Interviewer: What is the target?

Designer: It is the IIA component of the bacterial mannitol-specific phosphotransferase system. The site combines a helical face with neighbouring loops.

Interviewer: The target sequence is: MSEILSRETIRLGLTATDKTDAITQCGSLLVAVGAVTQPYADAMFEREHQVPTYLGEGVAIPHGTNESREHIQRTCLGFLQFPGGVDWDGERVFVCIPIASRGEEHVEILGELAEVLMDPDAAAQLRTTTDPDDVLRLLGAFGKEN

The starting binder, an antibody Fv numbered sequentially along each chain, is: VH: QVQLQQSGPELVRPGASVKMSCKASGYTSNMFLMHWVKQRPGQALEWIGMIFIQFEEFTLNQKFRGKATLNVDKSSNTAYMQLSSLTSEDSAVYYCARIMRNIAYWGQGTTLTVSS VL: DIQMTQSPASLSASVGETVTITCRASENVGKRLTWYQQKQGKSPQLLVYNADTLAEGVPSRFSGSGSGTQFSLKINSLQPEDFGGYFCQHKGYSRITFGGGTKLEVK

Computed backbone of the complex, before any changes:
């Protein structure tokens, strides 16, 4: 589960008008870096409608449906920070971590994210940092700088 | 404080199925993960698997594939485990647990007795 | 998957003695090693996490040590309430492996 987050997929200081815009930005990033093709990005909206992907601590984890996983080119995490917050069905989201992954790898990614977010200082720093090196350090299990 | 309340003891016949529950309380936000663990009398603990509560996705120890099924009812914050095709080897105490780096909350255990 | 080998399987000691229980991992697990106490018929209780950090409320006579593949739990000056079961646990990101356990009995 190494090397699936890099500076290439970190975006800080973004704005989004609503949840749909935030998910659009997440999918566009994964497409732009070659991690997924467009059908996966499209499926992220359907997946959100099935069960919202709000994880906790101001973090959402947009990802596609099970059926769309054939459109994943490589395992990848994005990190998109919205310091102004985005309404997410009554919750406020400040960070989206879009996930392109399959099978056991998916569950392991979720487990590690949960461990990081249980530290309130780490969670707060992820929501507010202006330094991508802080993101790579705090999510060190996933990251390797290019 | 997180508390995990498990369903009561079960006495069942071989070949039957059983479904046991684990209700979580004391959370102010989402429960992330629920682990299930088996312990036969006088023996070591054995990891069955885990379910990610928010998204109802689970993984199992290979040993329990085809034996155990994990589910959740998010509205009641209750995790479920079903065991099928029961034999005497399934007689054990079963725990649900929320296990993180520095936190471990365990349910009180559900005793399953499989007897002819 | 990672194997956890715990020893001894049983141990007899008197109140006031010092005992040590060990766990060996089949590969390097860093400090991702947890110790539990389990009394007969009860749920496990957390003692030590991250190999050497005492959980809240655990008496200072308990201490954990080690990293990599070799880990120890030490109980100084045993008290009557310390007799019971002990086991180690390794947790990766999702999967859990338990040691075989140690039964600590009064001599």
């Amino acid at each position: 589960m190494s090397e699936i987050l890099s500076r290439e997929t970190i975006r800080l200081g973004l704005t989004a008008t609503d949840k749909t815009d935030a998910i659009t930005q997440c999918g566009s990033l994964l497409v732009a870096v070659g991690a997924v093709t467009q059908p996966y990005a499209d499926a992220m909206f359907e997946r959100e409608h099935q069960v919202p992907t709000y994880l906790g601590e101001g973090v959402a984890i947009p990802h596609g449906t099970n059926e769309s996983r054939e459109h994943i080119q490589r395992t990848c995490l994005g990190f998109l920070q919205f310091p102004g917050g985005v309404d997410w069905d009554g919750e406020r989201v400040f960070v989206c971590i879009p996930i392109a992954s399959r099978g056991e790898e998916h569950v392991e990614i979720l487990g590690e994210l949960a461990e990081v977010l249980m530290d309130p200082d780490a969670a707060a720093q992820l929501r507010t940092t202006t330094d991508p090196d802080d993101v790579l350090r705090l999510l060190g299990a996933f990251g390797k700088e290019n | 404080q997180v508390q995990l309340q498990q369903s009561g003891p079960e006495l069942v016949r071989p070949g039957a199925s059983v479904k046991m529950s684990c209700k979580a309380s004391g959370y102010t936000s989402n429960m992330f993960l629920m682990h299930w663990v088996k312990q036969r009398p006088g023996q070591a603990l054995e990891w069955i698997g885990m379910i990610f509560i928010q998204f109802e996705e689970f993984t199992l120890n290979q040993k329990f594939r085809g034996k155990a099924t994990l589910n959740v009812d998010k509205s009641s914050n209750t995790a479920y485990m079903q065991l099928s095709s029961l034999t005497s080897e399934d007689s054990a105490v079963y725990y649900c647990a929320r296990i993180m780096r520095n936190i471990a909350y365990w349910g009180q255990g559900t005793t399953l007795t499989v007897s002819s | 998957d990672i194997q956890m080998t715990q020893s001894p399987a049983s141990l007899s000691a008197s109140v006031g003695e010092t005992v040590t229980i060990t766990c060996r991992a089949s590969e390097n697990v860093g400090k991702r090693l947890t110790w539990y106490q389990q009394k007969q018929g009860k749920s496990p209780q957390l003692l030590v996490y991250n190999a050497d950090t005492l959980a809240e409320g655990v008496p200072s006579r308990f201490s954990g040590s080690g990293s990599g593949t070799q880990f120890s739990l030490k109980i100084n000056s045993l008290q009557p309430e310390d007799f019971g079961g002990y086991f180690c646990q390794h947790k990766g990101y999702s999967r859990i492996t338990f040691g075989g356990g140690t039964k600590l009995e009064v001599k």

How should we read the results?

Designer: Every structure and outcome here is a computed prediction, untested by experiment.

Interviewer: True or false: with heavy L33→R/R101→F, the first candidate binds less well than the start.

Designer: True, it is predicted to bind far less well. Heavy L33 in CDR-H1 has no steady contact, while heavy R101 in CDR-H3 holds target E115 through packing, a salt bridge and a backbone hydrogen bond. Phenylalanine cannot form that salt bridge, and arginine may fit poorly at 33. With no reliable pose, neither can be singled out.

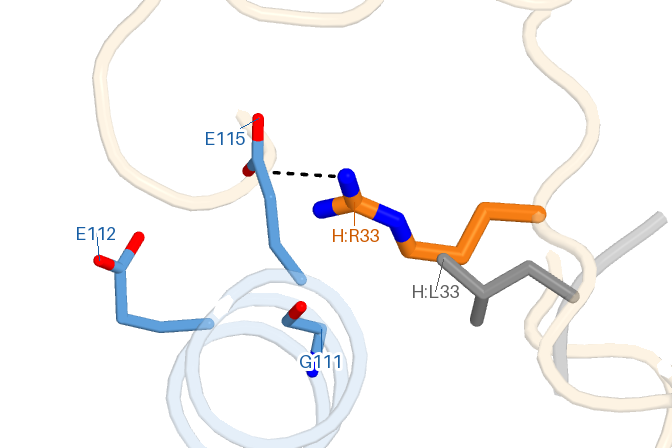
Heavy L33→R with target G111, E112 and E115; close-ups show old side chains gray, new ones orange and target residues blue. Throughout, dashed lines are the polar contacts of just the one model drawn; the text counts only contacts that most of the models share.

Interviewer: Is heavy F32→Y/F52→W deleterious to binding?

Designer: Yes, it is predicted to be. Heavy F32 in CDR-H1 grazes target M118, and heavy F52 in CDR-H2 rests on target L110. Both rings grow and gain a polar group, which may suit these greasy spots badly, but the candidate's placement is too uncertain to tell.

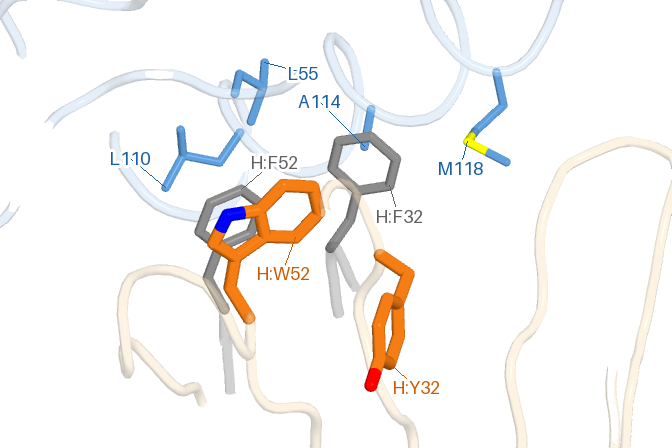
Heavy F32→Y/F52→W with target L55, L110, A114 and M118.

Interviewer: Does heavy F32→L alone make a better binder?

Designer: No, the predictions are on par. Leucine gives up the faint touch on target M118, so the ring seems to contribute little at this stage. We keep the starting design.

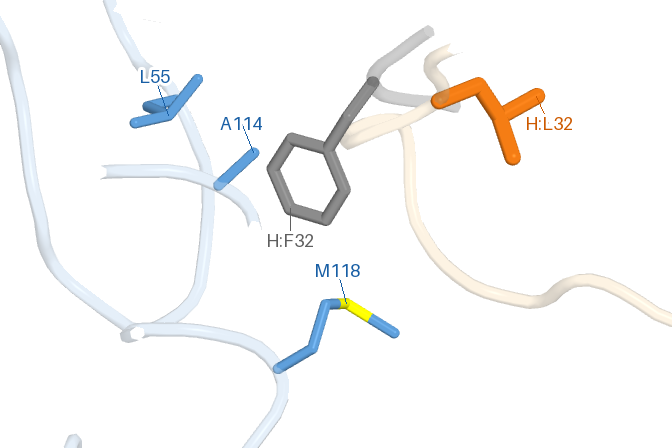
Heavy F32→L with target L55, A114 and M118.

Interviewer: True or false: heavy F52→K/F55→Y weakens binding.

Designer: True, predicted binding falls sharply. These CDR-H2 rings cover a largely hydrophobic patch, heavy F52 on target L110 and heavy F55 on target T53, L55 and I61. Burying a charge or a hydroxyl there is plausibly costly, though no dependable pose emerges to show it.

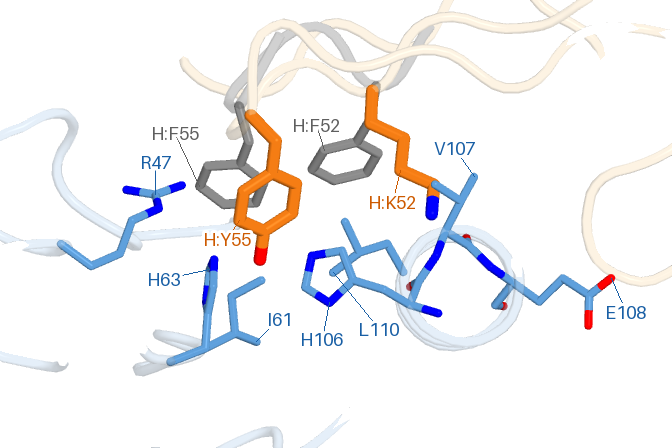
Heavy F52→K/F55→Y laid onto the earlier pose, with target I61, H63, H106 and L110.

Interviewer: Is heavy N30→M/R101→H harmful?

Designer: Yes, modelled binding is worse. Heavy N30 in CDR-H1 brushes target Y54, L55 and G56, whereas methionine finds no lasting partner. Histidine at heavy 101 still packs and hydrogen-bonds with target E115, but the salt bridge goes. Light Y93 also leaves target A141. Either mutation could be responsible.

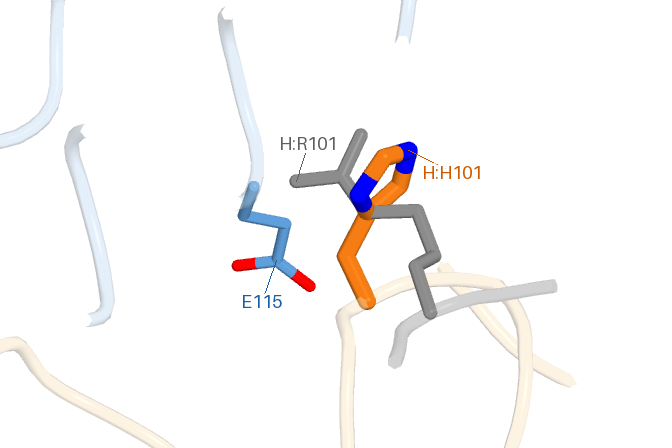
Heavy R101→H with target E115.

Interviewer: Is the light Y93→P version a better binder?

Designer: Yes, it is predicted to be, and it becomes the running best. In CDR-L3, tyrosine lies against target E108, E112 and A141. Proline keeps the two glutamates, and heavy E57 gains packing on target H106 and L110. Proline restricts the backbone, so it may help the binder settle against the helix.

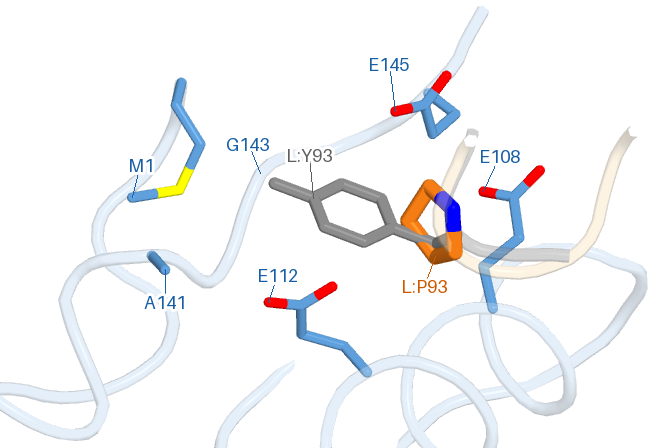
Light Y93→P with target E108, E112 and A141.

Interviewer: True or false: with heavy N30→P/F58→G, the binder falls behind the running best.

Designer: False; predicted binding improves, and both are carried forward. Heavy N30 here hydrogen-bonds to the backbone of target Y54 and packs on target Y54 and L55. Proline keeps only the L55 contact. Position 58 in CDR-H2 just skims target V107 either way, and heavy E57 loses its new packing. The contacts don't explain the gain; altered loop shape might.

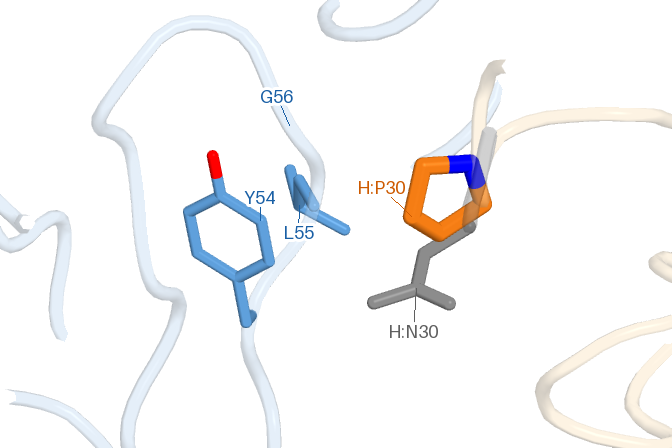
Heavy N30→P with target Y54, L55 and G56.

Interviewer: Is light N28→H/P93→Y deleterious?

Designer: No, it is neutral in the predictions and is not kept. Light 28 in CDR-L1 makes no steady contact with either side chain. The restored tyrosine holds target E108 and E112 and adds target M1 and A141. Proline's advantage may therefore depend on context, or the histidine may offset its loss.

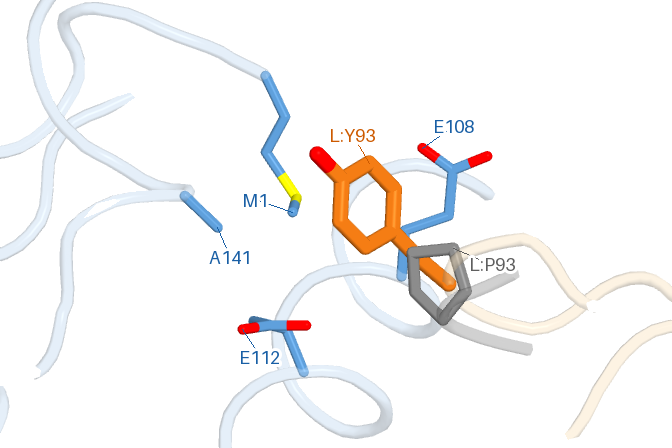
Light P93→Y with target M1, E108, E112 and A141.

Interviewer: Does heavy M31→N beat the running best?

Designer: No, their computed binding is similar, so methionine stays. It packs from CDR-H1 on target L55 and A114. Asparagine lets go, but heavy F32 takes over both contacts, while heavy P30 shifts from target L55 to target E57. The neighbouring ring apparently compensates.

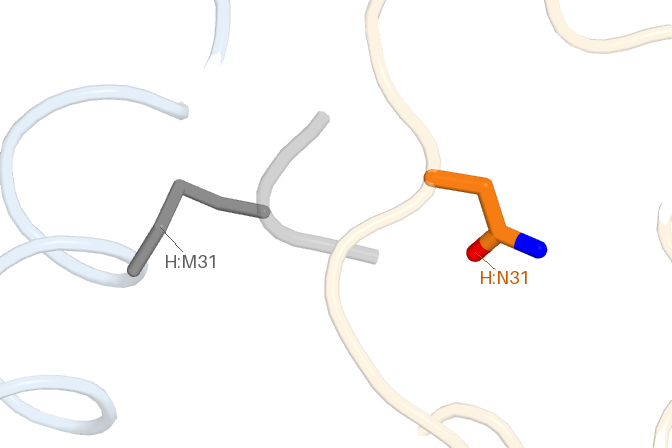
Heavy M31→N, with the old binder laid onto the new pose and no target residue near enough to draw.

Interviewer: True or false: light G30→R reduces binding.

Designer: False; it is predicted to bind better and is the new running best. Glycine in CDR-L1 makes no stable contact, whereas the long arginine hydrogen-bonds to the backbone of target N146, the chain's last residue. Light P93 also gains target M1, though light R32 loses its salt bridge to target E112. The added reach may help, as may positive charge near an acidic surface.

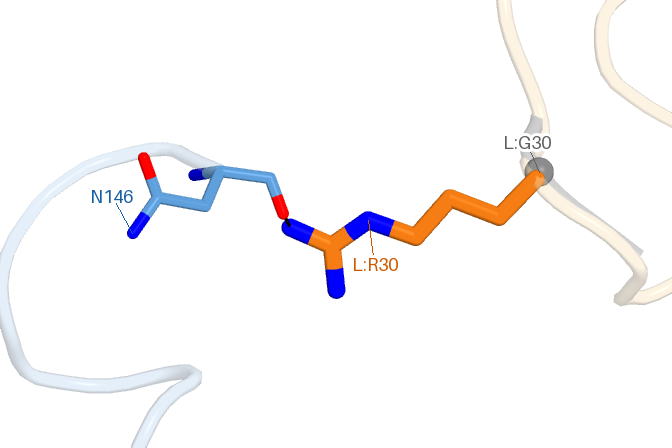
Light G30→R with target N146.

Interviewer: Is heavy R101→S with light R30→N detrimental?

Designer: No, the pair is predicted to be neutral, and both arginines stay. Serine loses the packing on target E115 and a salt bridge that heavy R101 now makes with target E112, but it hydrogen-bonds to E115 and preserves the backbone bond. Asparagine drops target N146. Neither arginine looks indispensable here.

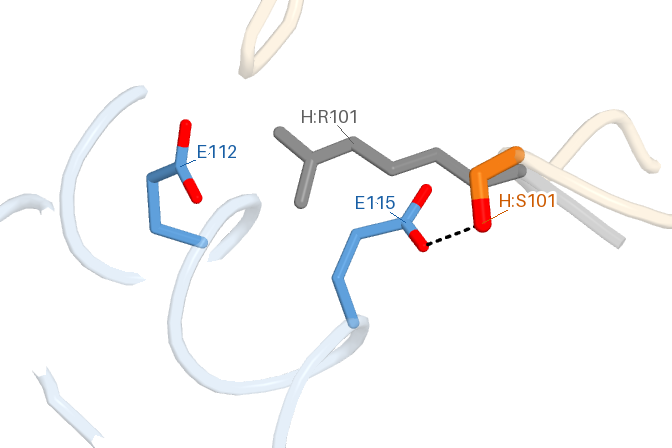
Heavy R101→S with target E112 and E115.

Interviewer: Is the heavy M31→N/F55→L version the better binder?

Designer: Yes, by prediction, and it takes over as the running best. Heavy 31 gives up target L55, L113, A114 and L117, while heavy F32 picks up target L55 and heavy P30 reaches target E57 and M118. At heavy 55, the ring's contacts with target L55 and I61 give way to leucine's with target T53, I61 and L110. Since heavy M31→N alone is neutral in the earlier candidate, I suspect the smaller, branched leucine fits better, though the two may cooperate.

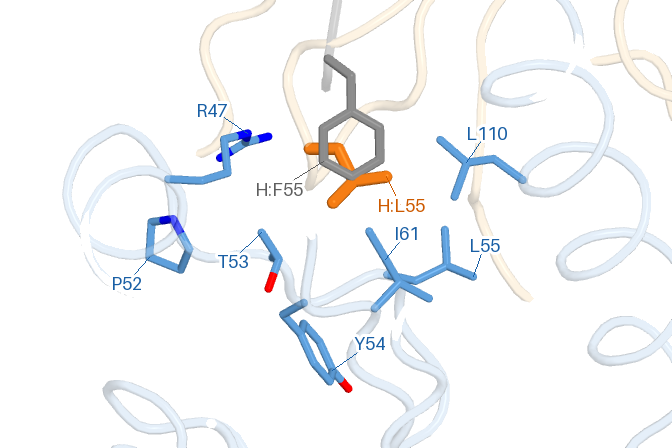
Heavy F55→L with target T53, L55, I61 and L110.

Interviewer: True or false: heavy R101→Y with light S94→I binds less well.

Designer: False; it is expected to bind about as well, and is not adopted. Tyrosine swaps the salt bridge to target E112 for a hydrogen bond, retaining the packing and backbone bond with target E115. In CDR-L3, isoleucine adds target G111 to serine's contact with target V107. Heavy R65 also pairs with target E104, yet these additions bring no net benefit.

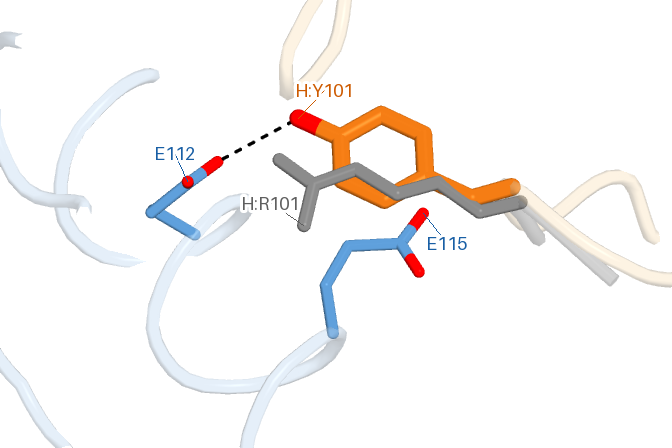
Heavy R101→Y with target E112 and E115.

Interviewer: Is light P93→M/R95→L deleterious?

Designer: Yes, severely so in the predictions. Proline sits against target E108, G111 and E112; methionine keeps only E108 and adds target M1. Light 95, also in CDR-L3, only grazes target E104 before and after, but leucine removes a positive charge near that acid. Heavy P30 and F32 lose contacts too. Lost loop shape or lost charge could explain it.

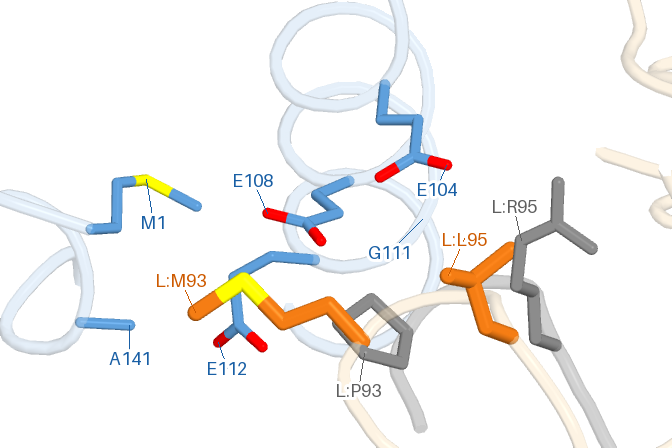
Light P93→M/R95→L with target E104, E108, G111 and E112.

Interviewer: Does light R30→Q improve on the running best?

Designer: No, they are predicted to be level, so arginine remains. Glutamine loses both the hydrogen bond and the packing with target N146. As with asparagine, that costs nothing evident, so this contact alone probably doesn't explain arginine's advantage over glycine.

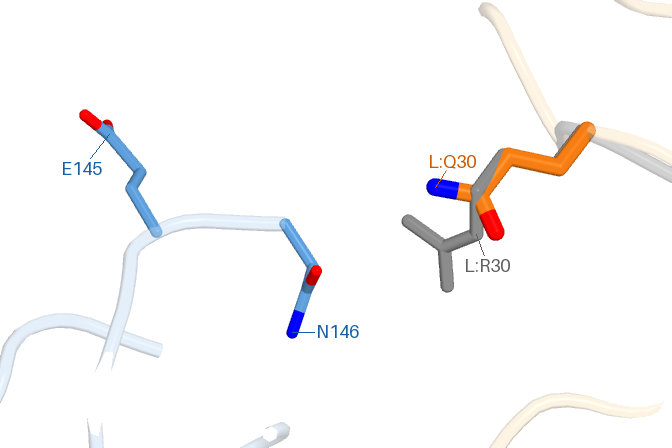
Light R30→Q with target E145 and N146.

Interviewer: True or false: heavy L55→P weakens binding.

Designer: True, predicted binding drops. Proline keeps target I61 and L110 but misses target T53. Heavy P30 loses target M118, and heavy F32 loses target L55 and G56. Heavy Q54 gains a hydrogen bond to the backbone of target P52, apparently too little to compensate. Proline may be too short or may bend CDR-H2 unfavorably.

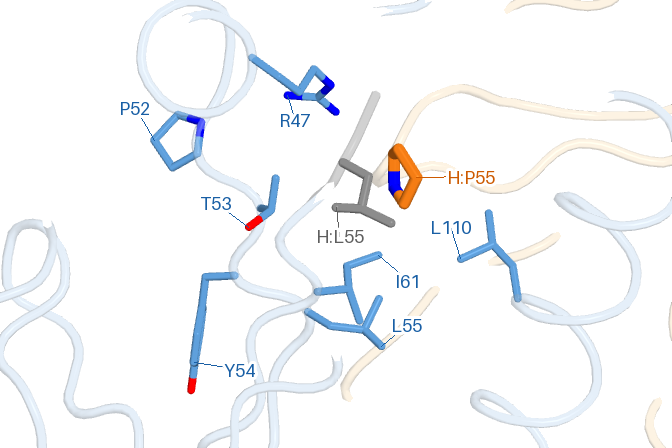
Heavy L55→P with target T53, I61 and L110.

Interviewer: Is heavy L55→Q/M100→K harmful?

Designer: Yes, the predicted loss is large. Glutamine trades packing on target T53, I61 and L110 for a hydrogen bond to the backbone of target Y54. In CDR-H3, heavy M100 lies on target A114, E115 and M118, while lysine retains only M118. Both put polar groups where nonpolar packing seems to matter, and their shares can't be separated.

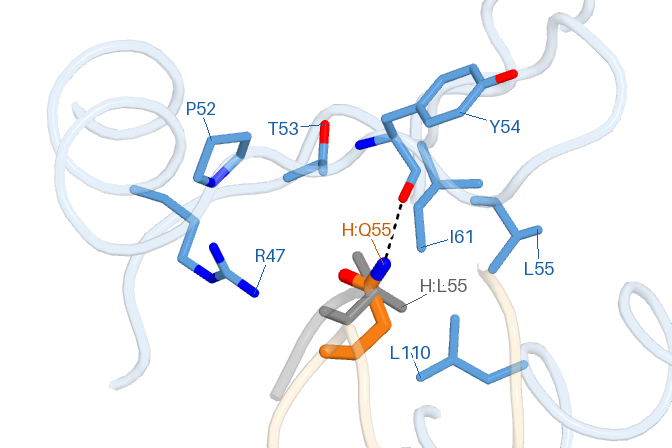
Heavy L55→Q with target T53, Y54, I61 and L110.

Interviewer: Which design is best overall?

Designer: The one carrying heavy N30→P/M31→N/F55→L/F58→G and light G30→R/Y93→P. It is predicted to bind far better than the start, with a confidently modelled interface.

Its sequence is: VH: QVQLQQSGPELVRPGASVKMSCKASGYTSPNFLMHWVKQRPGQALEWIGMIFIQLEEGTLNQKFRGKATLNVDKSSNTAYMQLSSLTSEDSAVYYCARIMRNIAYWGQGTTLTVSS VL: DIQMTQSPASLSASVGETVTITCRASENVRKRLTWYQQKQGKSPQLLVYNADTLAEGVPSRFSGSGSGTQFSLKINSLQPEDFGGYFCQHKGPSRITFGGGTKLEVK

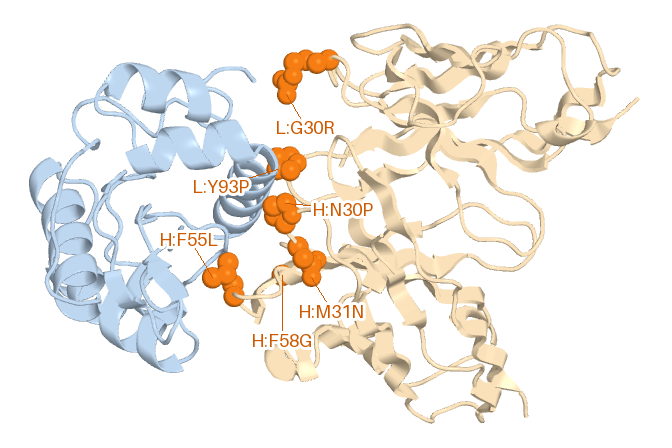
The final complex, with the target pale blue, the binder pale orange and side chains that differ from the start as orange spheres.

Interviewer: What does this target want from a binder?

Designer: The predictions favor a hydrophobic centre. Heavy 55 does best with leucine, against target T53, I61 and L110, beside heavy F52 on target L110 and G111. Heavy F32 and M100 cover the patch around target A114 and M118, with heavy P30 at its edge. Light P93 suits the helix at target E108, G111 and E112, though tyrosine is tolerated.

Around that centre, they favor polar and charged partners. Light K91, light R32 and heavy R101 pair with target E115 or E112, while heavy E57 meets target R47, H63 and H106. Heavy 101 accepts serine or tyrosine in the pairs tried, both keeping the backbone bond to target E115. At light 30, arginine beats glycine, and glutamine does about as well.

They argue against proline at heavy 55. On evidence from paired mutations only, they also discourage polar residues there, lysine at heavy 52 or 100, enlarging the rings at heavy 32 and 52 together, arginine at heavy 33 with phenylalanine at 101, and replacing light P93 and R95 together with greasy side chains.